# Reshaping a minibinder for a cyanobacterial DUF4926 protein

The starting design is an 83-residue helical minibinder resting against the strands and loops of its target, a DUF4926 domain-containing protein from Cyanobacteriota.

Starting design: QSLYERAANALEELPLLAARASPSTAEAMGSIYQQYSRNPDYDIDGEFEKLIASVPESERADVARFREASKEFVELRREIRRQ

Target: MKPQHPLFSQVVLTGDLPQYHLKRGDIATIVEHYHHQESQEDGYSLEGFDVPQITIEVTASQIMPLSDYLKEEAILSKFRNLSEHQQKQLEEYLDFLLQKDQTTPVN

Structure prediction before any mutation:
Amino acid sequence: MKPQHPLFSQVVLTGDLPQYHLKRGDIATIVEHYHHQESQEDGYSLEGFDVPQITIEVTASQIMPLSDYLKEEAILSKFRNLSEHQQKQLEEYLDFLLQKDQTTPVN
Amino acid sequence: QSLYERAANALEELPLLAARASPSTAEAMGSIYQQYSRNPDYDIDGEFEKLIASVPESERADVARFREASKEFVELRREIRRQ
């Protein structure tokens, strides 16, 4: 339904928060979870940033699970270690896979 | 050992204990923690005593440790904010 993150799970920021000197990929721990009505994203308090040591409030869309972030980074690392030829082959295969979803009628 | 280091240590332990617990136990522990975090008069000790009595023996040590870690973390955060 709407995304929820467990209390005390480790998460990363999905974008920069320059007012706090925080960046996409900075890691924190959820220490509070604020349930909201169905039309509104849930809120979370984050602590445990390495630098700066602050507590901030975010919405569910401003964070993602650390495990998901690590999977994404692992894929990018493998891609970067491929030759340019291999990278092109992978991009073509990804385009092929994405095109399979386009069998749904759309203009 | 500084208040900041003690709070950081307690914060490291809470996720590990929550991840080891069954889903229902983790939910209950989190609820008690959040009530205490929001209200210093909440009877965290009484609520954890009820929870420990209700969980399987295999979980009791971890729930007892979570009780102590959550009290320490919340109380250290309050003390840091006073300074």
């Amino acid at each position: 339904m709407k995304p929820q993150h467990p209390l005390f799970s480790q998460v990363v920021l999905t974008g920069d928060l320059p007012q706090y000197h925080l960046k996409r990929g900075d890691i924190a721990t959820i220490v509070e979870h604020y349930h909201h009505q169905e039309s509104q994203e849930d809120g979370y308090s984050l602590e445990g940033f390495d630098v700066p040591q602050i507590t901030i409030e975010v919405t569910a869309s401003q964070i993602m699970p650390l495990s998901d972030y690590l999977k994404e980074e692992a894929i990018l690392s493998k891609f970067r270690n491929l030759s340019e030829h291999q990278q092109k082959q992978l991009e073509e295969y990804l385009d092929f896979l994405l095109q399979k979803d386009q069998t749904t009628p759309v203009n | 050992q500084s208040l900041y280091e003690r709070a950081a240590n307690a914060l490291e332990e809470l996720p590990l204990l929550a991840a080891r617990a069954s889903p229902s136990t983790a939910e209950a522990m989190g609820s008690i923690y959040q009530q205490y975090s929001r209200n210093p008069d909440y009877d965290i000790d009484g609520e954890f005593e009820k929870l420990i009595a209700s969980v399987p023996e295999s979980e009791r040590a971890d729930v007892a440790r979570f009780r102590e870690a959550s009290k320490e973390f919340v109380e250290l955060r309050r003390e840091i904010r006073r300074q």

Helices 1, 2 and 4 form the interface. The binder's Leu14, Pro15, Tyr33 and Phe66 gather around target Phe8, while its Arg38 and Arg77 form salt bridges with target Glu32 and Glu47, respectively.

Each candidate mutates the current lead, the best design so far. Every structure and outcome here is computed, not measured.

## Tyr4Arg/Phe73Asn

Problem: What happens when two aromatics become polar?

Solution: Tyr4Arg/Phe73Asn improves the modelled interface and becomes the current lead. Tyr4 only grazes target Gln53, whereas Arg4 hydrogen-bonds to the target backbone at Phe49, Val51, Pro52 and Gln53. Asn73 trades packing against target Val31 and Glu47 for a hydrogen bond to Glu47. Either mutation could be responsible.

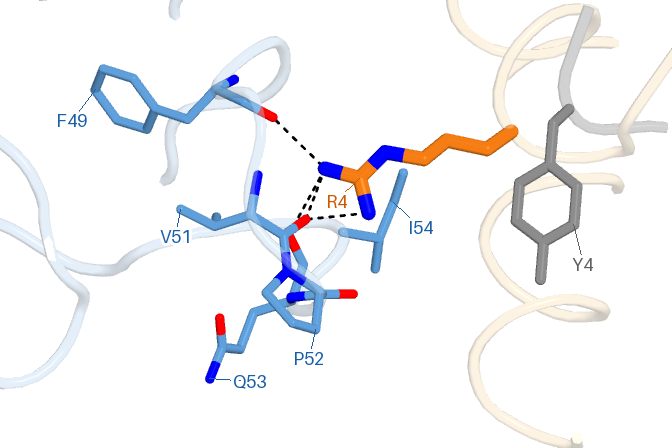
Tyr4Arg, old side chain gray and new orange, with target Phe49 and Val51 to Ile54 in blue. In every panel, a dashed line is a polar contact in that particular model; the description keeps to bonds found in a majority of the models.

## Leu11Arg/Ser37Asn/Arg81Tyr

Problem: How do changes across three helices fare?

Solution: With Leu11Arg/Ser37Asn/Arg81Tyr, predicted binding is much weaker, and no reliable pose emerges. In the current lead, Leu11 nestles against target Thr29, Val31 and Glu47, where arginine may fit poorly. Arg81's hydrogen bond to target Thr55 is also at stake.

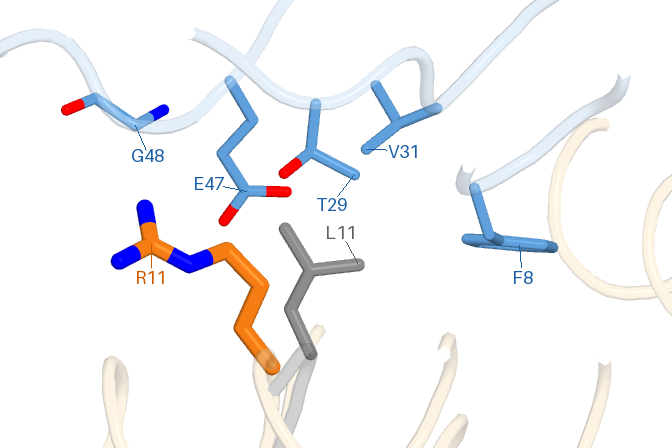
Leu11Arg beside target Thr29, Val31 and Glu47.

## Ala7Arg/Leu14Ile/Pro15Arg

Problem: What does a more positive helix 1 do?

Solution: Predicted affinity rises with Ala7Arg/Leu14Ile/Pro15Arg, and all three carry forward. Arg7 forms a salt bridge with target Glu47, which alanine hardly reaches. Position 15 moves from target Phe8 to Gln10, while Ile14 stays on Phe8. The added charge pairing plausibly contributes.

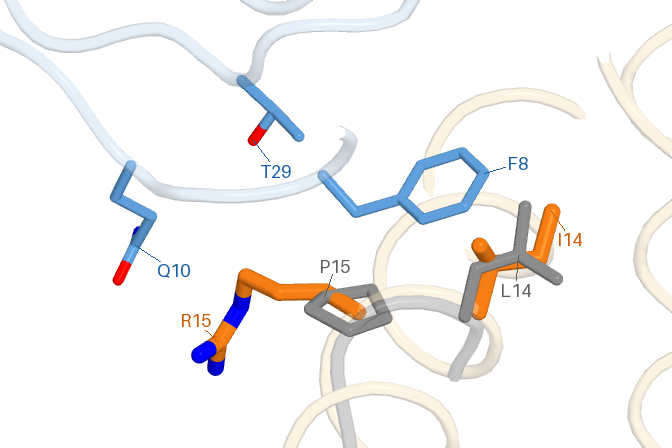
Pro15Arg and Leu14Ile with target Phe8, Gln10 and Thr29.

## Ile14Leu/Arg15Lys

Problem: Do conservative swaps matter here?

Solution: Ile14Leu/Arg15Lys leaves predicted binding about level, so the current lead stays. Leu14 still meets target Phe8, and Lys15 lies against target Gln10 and Thr29, suggesting that similar side chains can do similar jobs.

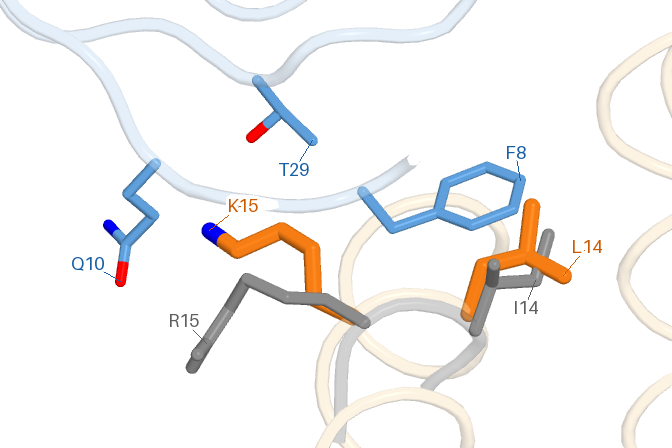
Arg15Lys and Ile14Leu near target Phe8, Gln10 and Thr29.

## Arg4Leu/Gln34His

Problem: What if two residues that bond to the target backbone change?

Solution: Arg4Leu/Gln34His is predicted to impair binding severely. Leucine cannot reproduce Arg4's hydrogen bond to target Val51, and histidine may not match Gln34's fit against target Leu7 and His33. Without a dependable pose, these remain guesses.

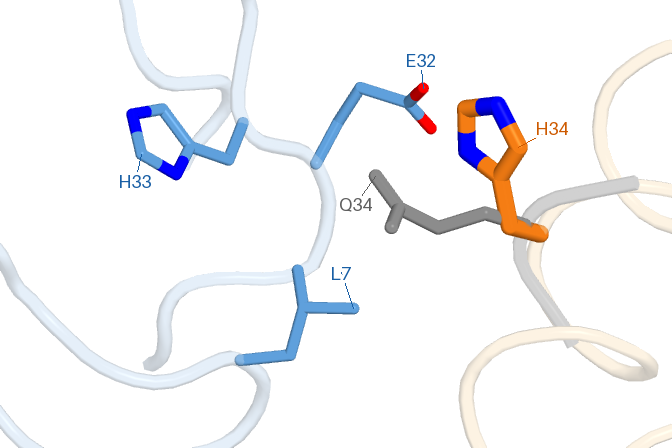
Gln34His with target Leu7, Glu32 and His33.

## Arg15Thr/Arg38Tyr

Problem: Can hydroxyl-bearing side chains replace two arginines?

Solution: The modelled interface deteriorates sharply with Arg15Thr/Arg38Tyr. Tyr38 keeps the backbone hydrogen bond to target His33 but loses the salt bridge to Glu32, and the shorter Thr15 leaves target Gln10. Binder Arg77 picks up a bridge to Glu32, apparently without compensating.

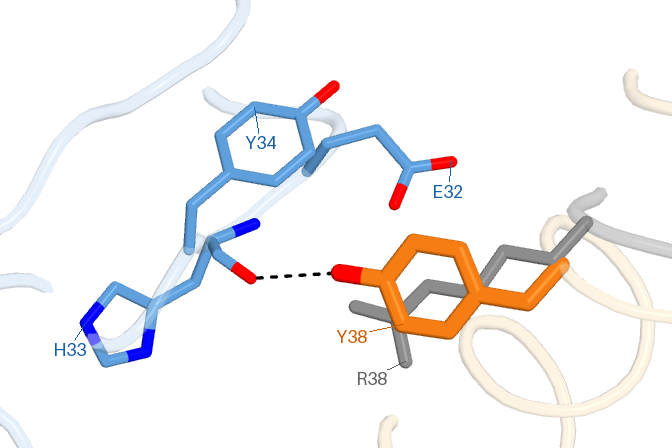
Arg38Tyr alongside target Glu32, His33 and Tyr34.

## Arg4Tyr/Ile14Met

Problem: How does the original tyrosine fare alongside a new methionine?

Solution: Predicted affinity falls steeply with Arg4Tyr/Ile14Met. The replaced residues contact target Val51 and Phe8, but this candidate's placement is too uncertain for contacts to explain the drop.

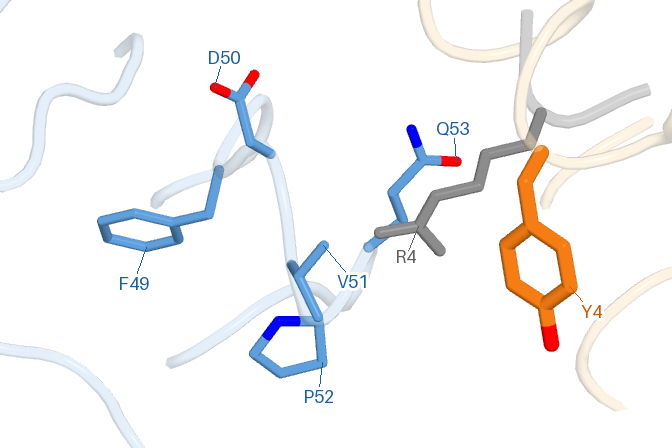
Arg4Tyr with target Phe49 through Gln53.

## Gln34Phe/Ser37Gln

Problem: What does extra bulk on helix 2 do?

Solution: Gln34Phe/Ser37Gln makes predicted binding far weaker, with no trustworthy pose. Phenylalanine's side chain cannot replace Gln34's hydrogen bond to target His33, and Gln37 might crowd target Glu32.

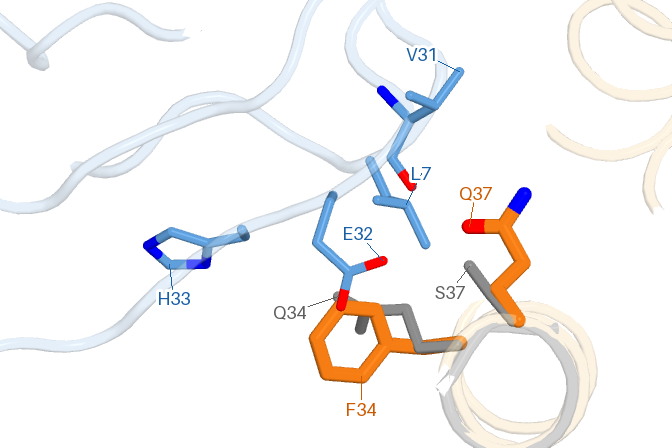
Gln34Phe and Ser37Gln, overlaid on the earlier design's pose, with target Leu7, Val31, Glu32 and His33.

## Arg4Glu/Arg7Lys

Problem: What if one charge reverses while its neighbour stays positive?

Solution: Arg4Glu/Arg7Lys leaves predicted affinity essentially unchanged and is not kept. Lys7 preserves the salt bridge to target Glu47. Glu4 rests on target Gln53 instead of bonding to Val51, so that backbone bond seems dispensable here.

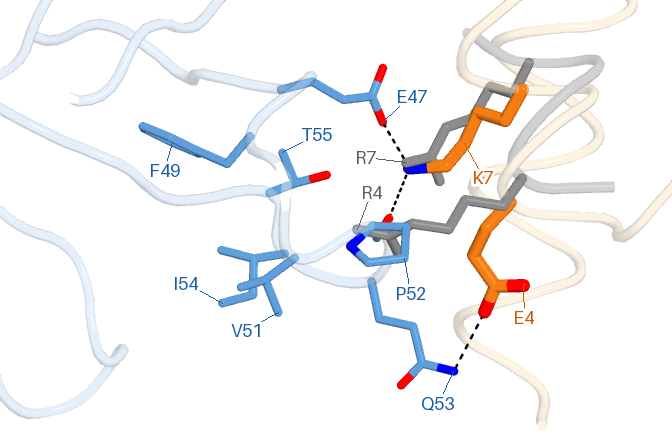
Arg4Glu and Arg7Lys near target Glu47, Val51 and Gln53.

## Gly30Ala/Asn73Phe

Problem: What comes of adding a methyl group and restoring a phenylalanine?

Solution: Gly30Ala/Asn73Phe is predicted to improve binding and becomes the current lead. Ala30 settles against target Leu7, which glycine only brushes, and may also steady its helix. Phe73 exchanges a hydrogen bond for renewed packing on target Val31 and Glu47. Opposite swaps at position 73 have now both accompanied gains, so its own contribution is unclear.

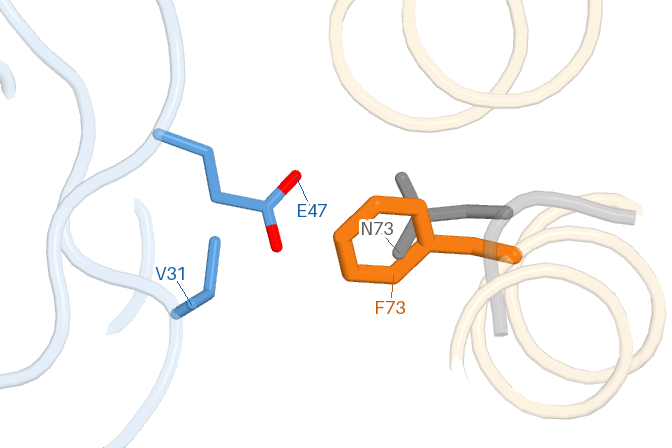
Asn73Phe beside target Val31 and Glu47.

## Arg4Met/Tyr33Met/Ile80Met

Problem: How do three flexible methionines suit the interface?

Solution: Predicted binding is weaker with Arg4Met/Tyr33Met/Ile80Met. Met33 retains target Phe8 but gives up Leu7 and the backbone hydrogen bond to Val31. Met4 loses bonds to target Val51 and Pro52, while position 80 remains peripheral. The missing hydrogen bonds may explain the decline.

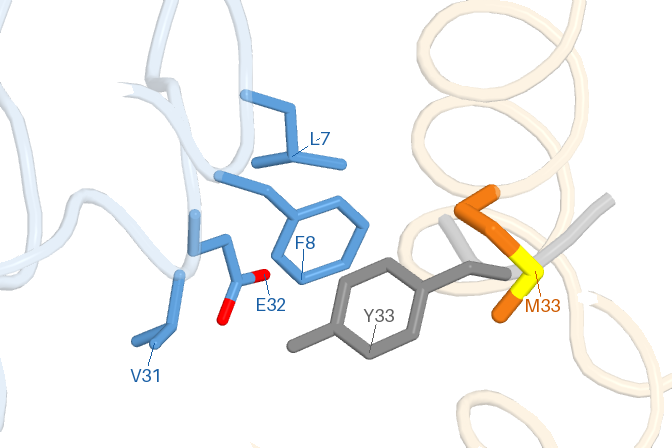
Tyr33Met with target Leu7, Phe8 and Val31.

## Arg4Asp/Phe66Gln

Problem: What do a short acid and an amide bring?

Solution: Under Arg4Asp/Phe66Gln, the modelled interface deteriorates greatly. Neither new residue holds a lasting contact, and the binder shifts. Losing Phe66's aromatic packing on target Phe8 and Arg4's hold on the target's Val51 loop may loosen separate anchors at once.

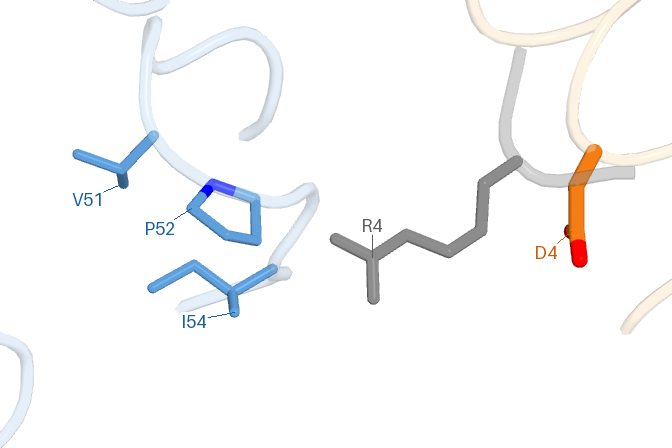
Arg4Asp near target Val51, Pro52 and Ile54.

## Tyr33Trp/Ser37Lys

Problem: How does helix 2 respond to a larger ring and another charge?

Solution: Predicted affinity falls with Tyr33Trp/Ser37Lys. Lys37 turns serine's hydrogen bond with target Glu32 into a salt bridge, but Trp33 loses target Leu7 and the Val31 backbone bond. Binder Arg4 and Arg7 also leave target Ile54. These losses seem to outweigh the new bridge.

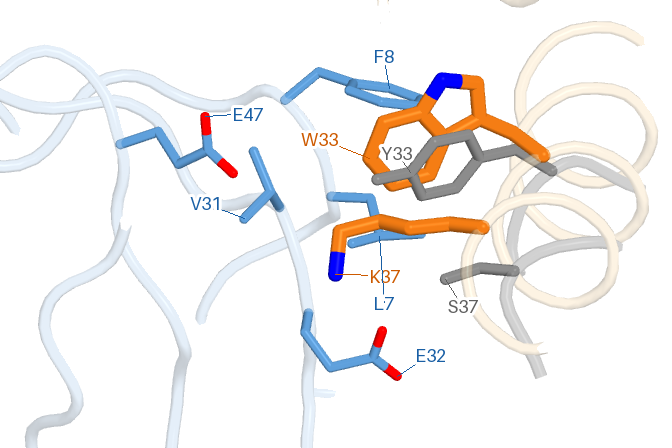
Tyr33Trp and Ser37Lys with target Leu7, Phe8, Val31 and Glu32.

## Ile14Lys/Ala30Lys

Problem: Can lysines take over from two nonpolar residues?

Solution: Ile14Lys/Ala30Lys is predicted to impair binding heavily. Both lysines touch target Phe8, and Lys30 keeps target Leu7, so local packing persists. The likely cost is placing charges, which prefer water, against a hydrophobic patch.

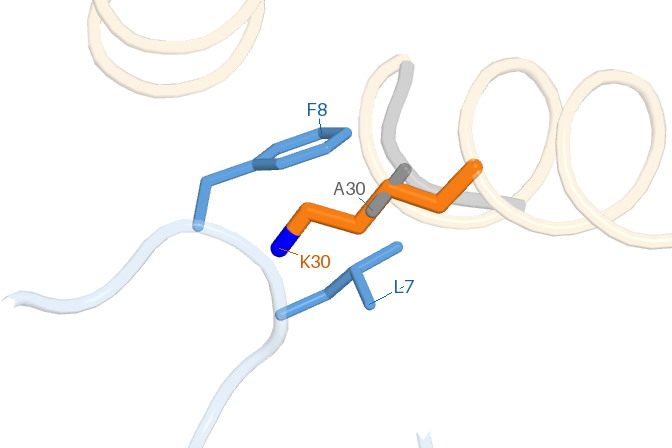
Ala30Lys beside target Leu7 and Phe8.

## Arg15Tyr/Tyr33Val

Problem: What if helix 1 gains a tyrosine and helix 2 gives one up?

Solution: Arg15Tyr/Tyr33Val weakens predicted binding. Tyr15 still lies against target Gln10 and Thr29 but lacks arginine's hydrogen bond to Gln10. Val33 keeps only target Phe8, presumably being too short to span tyrosine's other contacts.

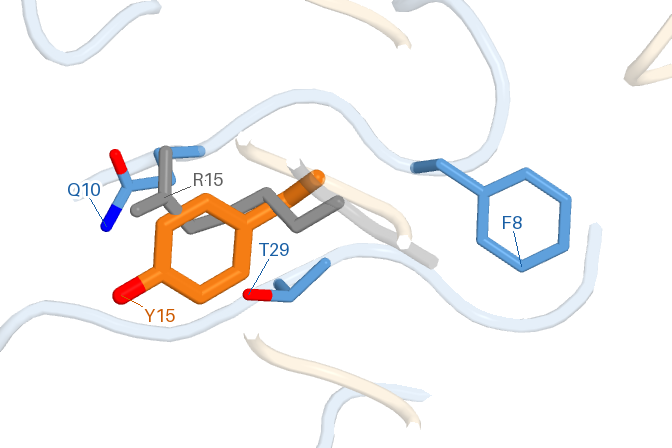
Arg15Tyr with target Phe8, Gln10 and Thr29.

## Arg7Phe/Leu11His

Problem: How do rings fare opposite target Glu47?

Solution: With Arg7Phe/Leu11His, predicted affinity falls sharply. Phe7 cannot supply arginine's salt bridge to target Glu47 or hydrogen bond to Thr55, and His11 loses leucine's contact with target Val31. Binder Arg77's bridge to Glu47 also disappears, possibly leaving that acid covered but unpaired.

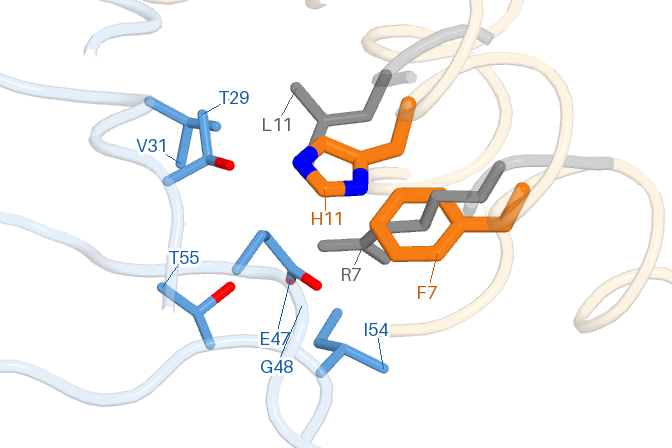
Leu11His and Arg7Phe near target Thr29, Val31, Glu47, Ile54 and Thr55.

## The final design

The best design carries Tyr4Arg/Ala7Arg/Leu14Ile/Pro15Arg/Gly30Ala, with Phe73 restored. Its predicted binding is far stronger than the starting design's, and its interface is modelled with confidence.

Final sequence: QSLRERRANALEEIRLLAARASPSTAEAMASIYQQYSRNPDYDIDGEFEKLIASVPESERADVARFREASKEFVELRREIRRQ

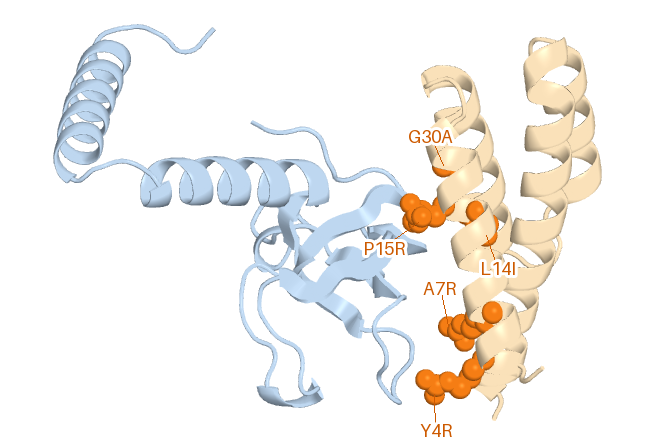
The final complex, with the target pale blue, the binder pale orange and side chains that differ from the start as orange spheres.

## What this target wants

Because mutations come in groups, preferences at single positions are inferences. The predictions favor nonpolar cover for target Leu7, Phe8 and Val31, supplied by binder Leu11, isoleucine or leucine at 14, Ala30, Phe66 and Phe73. Binder Tyr33 combines packing with a backbone hydrogen bond that methionine, tryptophan and valine all miss.

Around that patch, they favor positive partners for the target's acids: binder arginine or lysine at 7 for Glu47, Arg38 for Glu32, and Arg77 for both. A long, basic side chain at 15 suits target Gln10, and binder Gln34 and Ser37 appear worth keeping. Arg4 reaches the target's loop backbone, although glutamate there is tolerated alongside Lys7.

The predictions argue against adding charge over the hydrophobic patch, making its binder partners Leu11 or Phe66 polar, or trading salt-bridging arginines for aromatic rings.